Mutating a nanobody against a HalOD1 domain from Natrinema

The surface covered by this nanobody consists of a helical patch, a strand near the C-terminus and neighbouring loops. It belongs to a HalOD1 output domain-containing protein from Natrinema, and the sequence shown may be just one domain. All structures and binding outcomes here were computed rather than measured.

Target: MKLDSVEFTTKVIECLADADDLEPTELNYNLQDYIDPDVLIKLGKMEKGTWKITFQVSDHQVTINQDEVIYIDGIKYSEGA

Starting nanobody: EVQLVESGGGLVQAGDSLRLSCTASGRINSRRPRAWFRQAPGKEREFVSVINMRDGSTDYADSVRGRFSISADSAKNTVYLQMNSLKPEDTAVYYCAVAAGLFPTDLRREEKYAHWGQGTQVTVSS

Predicted complex (target, then binder):
């Protein structure tokens, strides 16, 4: 069962903070400046298919897939729902 | 470089209590889950307890539930295992560990952990 898009976006932010050894409230950027949150919402609503998307956030490369696995700079931070 | 140092082990009598500590040094995100495992002589290493540093939620192996309590002090980057009503079968080397990622699944499995301490011996005599 997939998380809703707000919970998934929060997980991405927490993983980015973890990669920088910061708390989420210490980040000095917003995810929405790098990727439209509606794109993440639409991908999260897809019930079938195999996909992987990679995008830049600040100085990090973020990769996510259909199972909500999250990689930051090639390192797996979340194993999905 | 990450180092985990366990302390607090020793020789005690059945029924006694001990408190183990594990302090992390180096660059470790304070929000990753922390766990205790143990290995008795001639046995495979087994899960004891885990605390999710994000929300404080905990889990315990059935053999220690109700007797052991895991807790953490995030400011000191330290996790504790309070062991009450100790039994001879609790005799083992106790290891602390830090999860490989922030949101792993199935935290009872040792392969989910990337950093391990050297262990501290707990011996419980009858």
């Amino acid at each position: 069962m997939k998380l809703d898009s707000v919970e998934f976006t929060t997980k991405v932010i927490e993983c980015l903070a973890d990669a920088d050894d910061l708390e989420p409230t210490e980040l000095n950027y917003n995810l929405q400046d790098y990727i439209d949150p509606d794109v993440l919402i639409k991908l999260g609503k897809m019930e079938k298919g195999t996909w992987k998307i990679t995008f830049q956030v600040s100085d990090h490369q973020v990769t996510i897939n259909q199972d909500e696995v999250i990689y930051i700079d090639g390192i797996k931070y979340s194993e999905g729902a | 470089e990450v180092q985990l140092v366990e302390s607090g082990g020793g020789l005690v009598q059945a029924g006694d209590s001990l408190r183990l500590s594990c302090t992390a040094s180096g660059r470790i995100n304070s929000r990753r889950p922390r766990a205790w495992f143990r290995q008795a002589p001639g046995k495979e290493r087994e899960f004891v307890s885990v605390i999710n540093m994000r929300d404080g939620s905990t889990d315990y192996a059935d053999s220690v539930r109700g007797r052991f309590s895991i807790s953490a002090d995030s400011a000191k980057n330290t996790v504790y295992l309070q062991m009450n009503s100790l039994k001879p079968e609790d005799t083992a080397v106790y290891y602390c560990a830090v999860a490989a990622g922030l949101f792993p699944t199935d935290l009872r499995r040792e392969e989910k952990y990337a950093h391990w301490g050297q262990g501290t011996q707990v011996t419980v005599s009858s």

Numbering is sequential along each chain, without an antibody scheme. Mutations were always in the binder, and each variant was built from and compared with the current lead, initially the starting nanobody.

P104S, in CDR3, likely made a poorer binder than the current lead. Neither design could be placed reliably on the target, so contacts offered no explanation. Pro104 stayed.

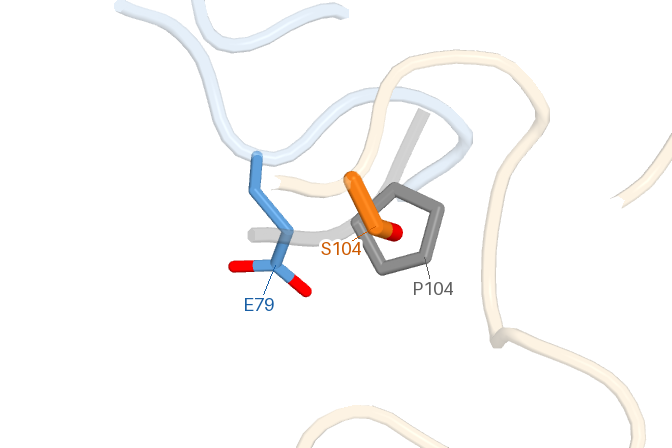
P104S near target Glu79, with the old side chain gray, the new one orange and target residues blue, as in all close-ups. The close-ups each come from a single predicted structure, whose polar contacts are dashed; the text follows the consensus of the predictions, so the two can differ.

Variant N29Y, in CDR1, gave a large gain in predicted affinity and became the current lead. A credible pose emerged, with the backbone of Tyr29 hydrogen bonding to target Asp21. Any residue but proline offers the same backbone groups, so this bond did not explain why tyrosine helped.

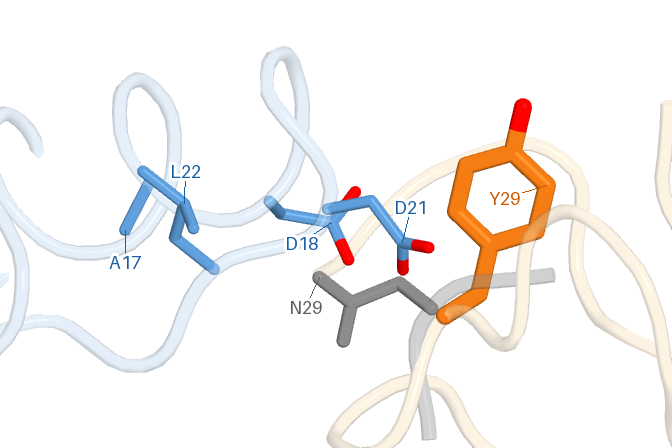
N29Y with target Ala17, Asp18, Asp21 and Leu22.

Predicted affinity following F103W, in CDR3, fell sharply. Phe103 had packed against target Lys11, Glu14, Cys15 and Ser78 while its backbone hydrogen bonded to those of Tyr77 and Glu79. With tryptophan the pose became uncertain, suggesting that the larger ring did not fit between helix and strand. Phe103 was kept.

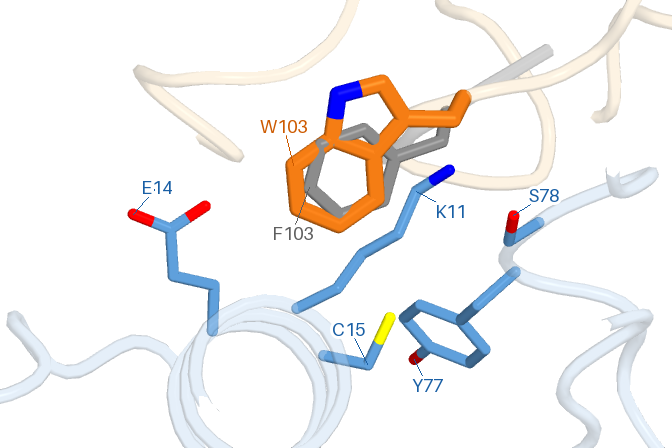
F103W with target Lys11, Glu14, Cys15, Tyr77 and Ser78.

L102I, one position earlier, likely weakened binding and was set aside. Like leucine, isoleucine touched target Glu14, Cys15 and Asp18 and kept a backbone hydrogen bond with Tyr77, against which it now also packed. Binder Arg27 gained a hydrogen bond to the backbone of target Asp18, while binder Arg31 left target Pro24. These mixed changes gave no clear reason for the loss.

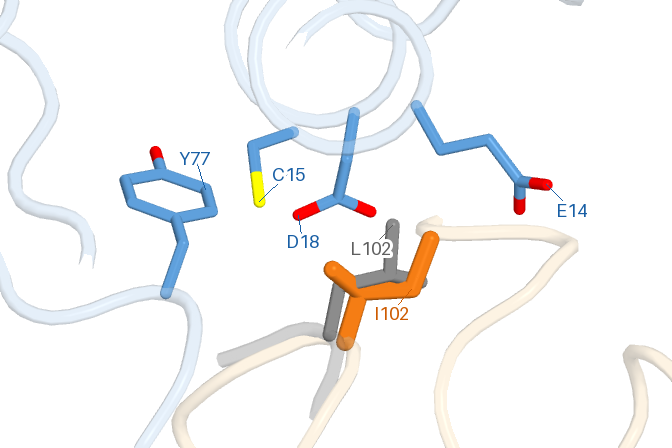
L102I with target Glu14, Cys15, Asp18 and Tyr77.

Variant R31E, in CDR1, brought a large loss of predicted affinity. Arg31 had formed salt bridges with target Glu14 and Glu23 and rested on Pro24; with glutamate, no reliable pose remained. Placing a negative charge beside these carboxylates probably turned attraction into repulsion. Arg31 stayed.

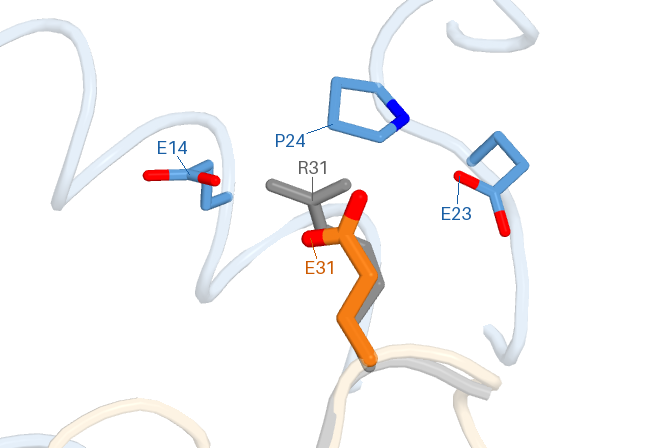
R31E laid onto the earlier design's pose, with target Glu14, Glu23 and Pro24.

Modelled affinity decreased after A100Y, in CDR3, which was dropped. Alanine had only grazed target Ile75 and Lys76, and tyrosine merely brushed Lys76. Meanwhile binder Arg31 lost its packing on target Pro24, and binder Phe103 its packing on target Glu14. The ring may have shifted the loops while adding little contact itself.

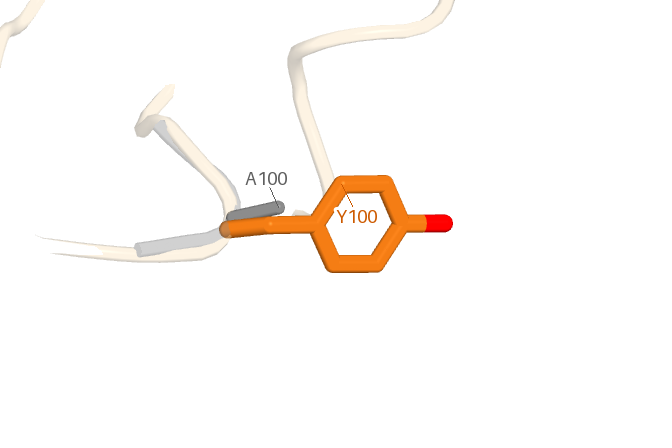
A100Y, with no target residue close enough to be drawn.

G101I, also in CDR3, likely made a better binder and became the current lead. Glycine had scarcely reached target Lys76 and Tyr77, whereas isoleucine packed along Lys76, Tyr77, Ser78 and Glu79. Binder Arg27 also gained a hydrogen bond to the backbone of target Asp18, and binder Arg31 packed against target Glu23. A branched hydrophobic side chain, well suited to extended backbones, plausibly covered strand surface that glycine had left bare.

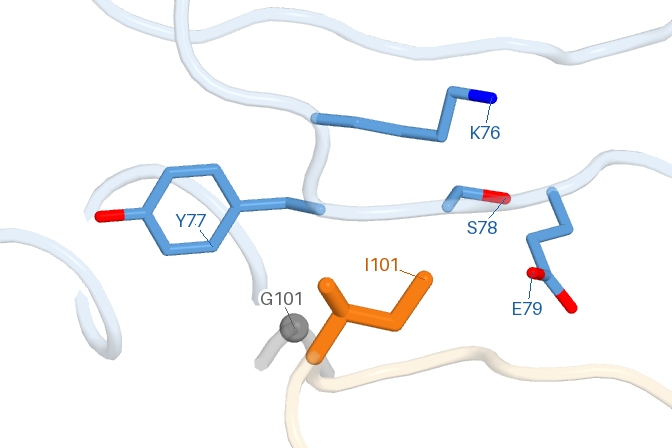
G101I with target Lys76, Tyr77, Ser78 and Glu79.

Variant I28T+Y29N+A100K+L102I raised predicted affinity, and all four mutations passed into the current lead. In CDR1, Thr28 packed on target Asp21, where Ile28 had made a backbone hydrogen bond. The restored Asn29 kept that position's backbone bond to Asp21 and added packing and hydrogen bonds with target Asp18, including its backbone. Lys100, like the alanine before it, made no lasting contact. Ile102 packed on target Cys15, Asp18 and Tyr77, but lacked leucine's Glu14 contact and backbone bond to Tyr77.

Elsewhere, binder Thr105 gained packing on target Glu79, while binder Arg27 lost contacts with target Asp18, Ala19 and Asp21. No single mutation could be credited. L102I alone had been unfavorable and Y29N reversed an earlier gain, so their effects apparently depended on the surrounding sequence.

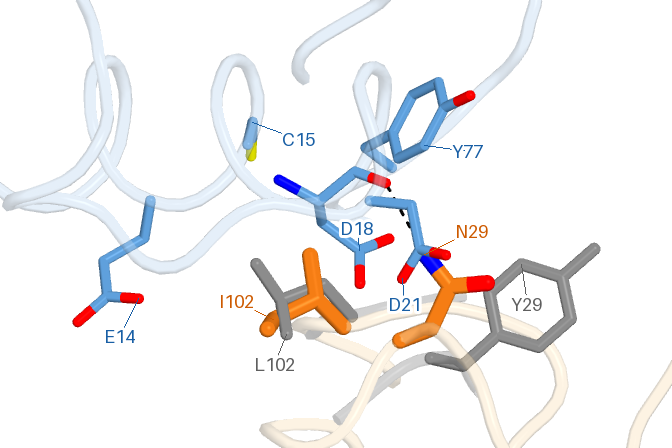
L102I and Y29N with target Glu14, Cys15, Asp18, Asp21 and Tyr77.

Predicted affinity following I102H dropped steeply, and Ile102 was retained. Histidine hydrogen bonded to target Glu14 and Asp18 and recovered the backbone bond with Tyr77, but gave up isoleucine's packing on Cys15 and Tyr77. Binder Asn29, Arg31 and Arg32 also lost contacts with target Asp18 or Glu23. Polar bonds, which compete with water, probably could not repay the lost hydrophobic packing and the disturbance to CDR1.

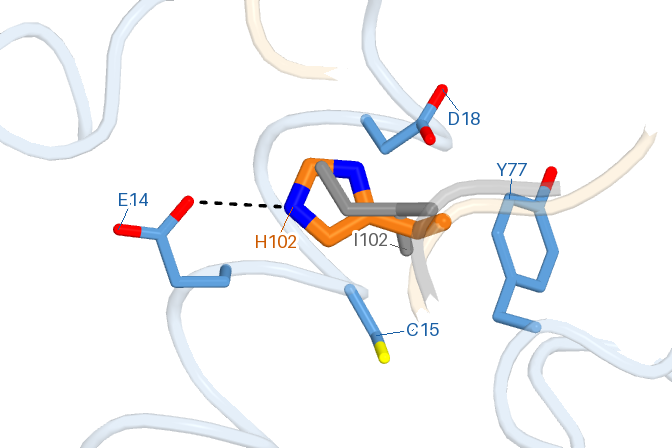
I102H with target Glu14, Cys15, Asp18 and Tyr77.

F103Q likely produced a poorer binder and was not kept. Glutamine preserved the backbone bonds to target Tyr77 and Glu79 and the packing on Lys11 and Ser78, adding hydrogen bonds to Glu14, Ser78 and the Lys11 backbone. Binder Arg54 also gained a salt bridge with target Glu14. However, phenylalanine's packing on Glu14 and Cys15 disappeared. Together with the tryptophan result, this suggested a site needing a nonpolar group of the right size.

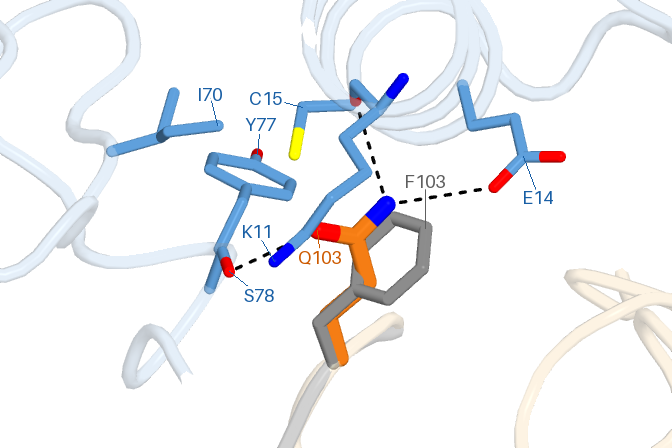
F103Q with target Lys11, Glu14, Cys15, Ile70, Tyr77 and Ser78.

Variant R54A, in CDR2, left predicted affinity about level and was not adopted. Arginine had packed on target Glu14, which alanine hardly reached, and binder Arg27 gained a salt bridge with target Asp21. Either the old contact mattered little or the new one offset its loss.

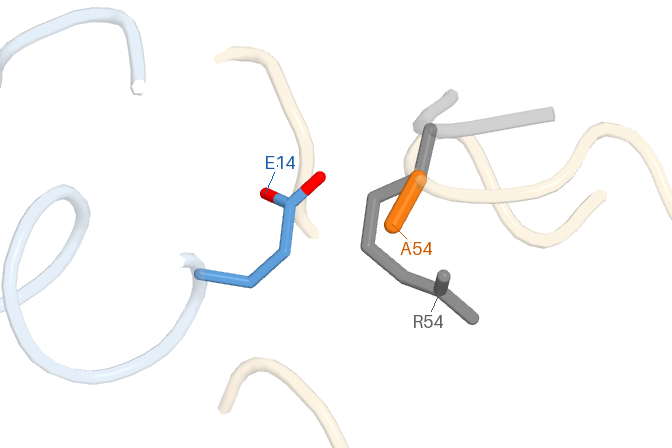
R54A with target Glu14.

Computed affinity was maintained after T28S, in CDR1, and the current lead stood. Without threonine's methyl group, packing on target Asp21 faded to a light touch, suggesting that it had contributed little.

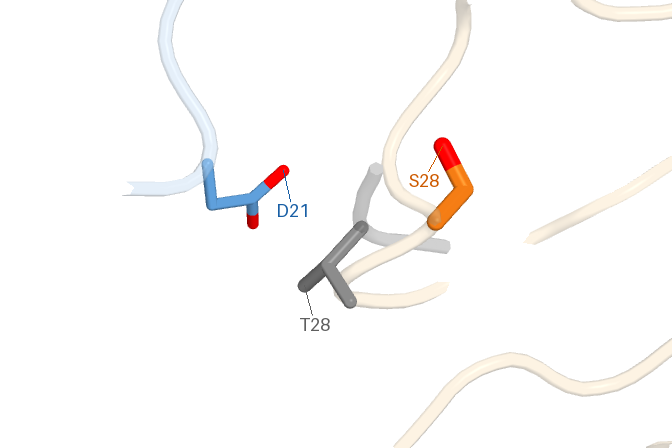
T28S with target Asp21.

S30I, in the same loop, was likely on par with the current lead and was not carried forward. Serine's hydrogen bond to target Glu23 gave way to packing against that residue, apparently an even trade.

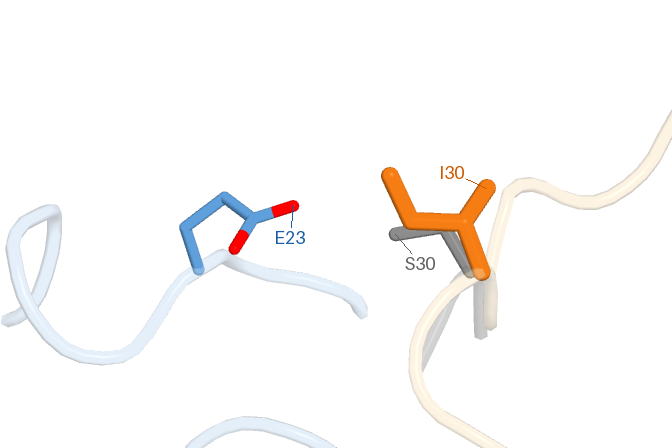
S30I with target Glu23.

Variant R54S made little difference to predicted affinity, so Arg54 remained. Like alanine, serine only brushed target Glu14. This time no new contact appeared elsewhere, supporting the inference that arginine's packing was dispensable.

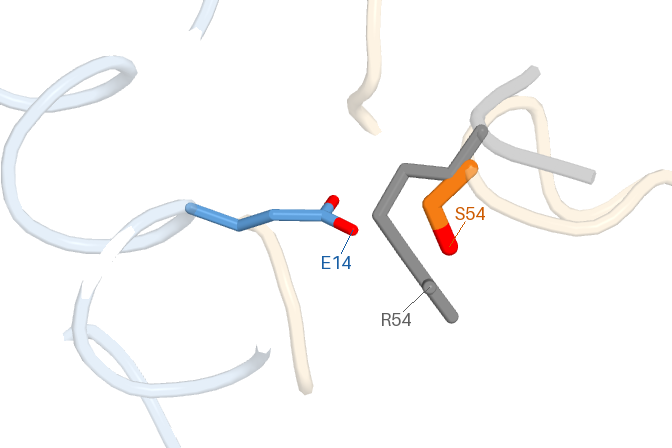
R54S with target Glu14.

Predicted affinity declined with R32Y, in CDR1, and Arg32 was kept. Tyrosine still packed on target Asp18, but replaced the salt bridge with a neutral hydrogen bond. Binder Asn29 also lost contacts with target Asp18 and Asp21. Binder Arg54 gained a salt bridge to target Glu14 and binder Thr105 packed on target Gly80, but these apparently did not compensate for the lost charge pairing and looser CDR1.

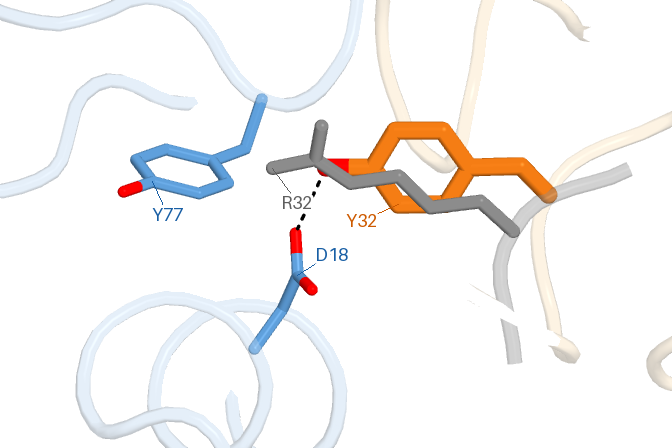
R32Y with target Asp18 and Tyr77.

S30K likely bound about as well as the current lead, which stayed unchanged. Lysine lost serine's hydrogen bond to target Glu23 and hardly touched that residue. A positive charge near an acidic residue did not guarantee a salt bridge.

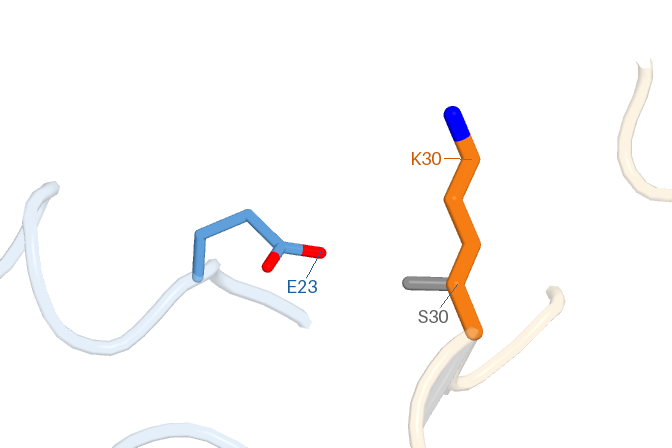
S30K with target Glu23.

The best design overall carried I28T+A100K+G101I+L102I, with position 29 back at asparagine. It had a confidently modelled interface and far better predicted binding than the start.

Final nanobody: EVQLVESGGGLVQAGDSLRLSCTASGRTNSRRPRAWFRQAPGKEREFVSVINMRDGSTDYADSVRGRFSISADSAKNTVYLQMNSLKPEDTAVYYCAVAKIIFPTDLRREEKYAHWGQGTQVTVSS

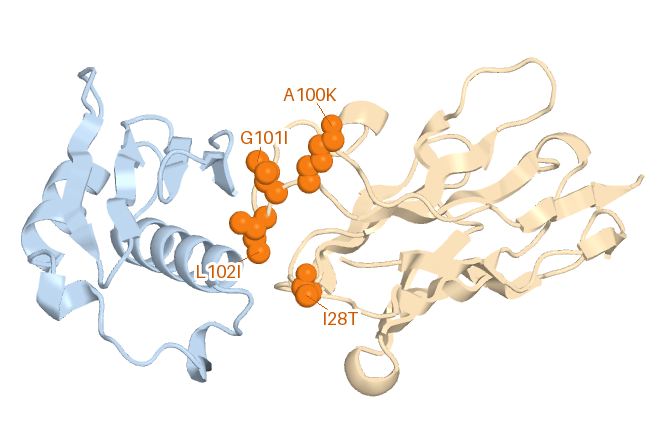
The whole final complex, with the target pale blue, the binder pale orange and side chains that differ from the start as orange spheres.

The predictions favor a hydrophobic CDR3 segment laid between the target's helix and strand. Binder Ile101 covered target Tyr77 to Glu79, and position 102 suited an aliphatic residue against target Cys15, with the choice of leucine or isoleucine depending on context. Binder Phe103 fitted among target Lys11, Glu14, Cys15 and Ser78 while pairing its backbone with Tyr77 and Glu79. Binder Thr105 and Lys112 added a hydrogen-bonding hydroxyl and a positive charge at target Glu79, though neither was mutated.

For the acidic patch, the predictions favor arginines in CDR1: Arg31 for target Glu14 and Glu23, and Arg32 for target Asp18, with binder Asn29 hydrogen bonding alongside. Binder positions 28, 30 and 54 tolerated the single swaps tried in the final design. The predictions argue against a negative charge at 31, tyrosine at 32 or 100, histidine at 102, and a larger or polar residue at 103, even when the replacement offers extra hydrogen bonds.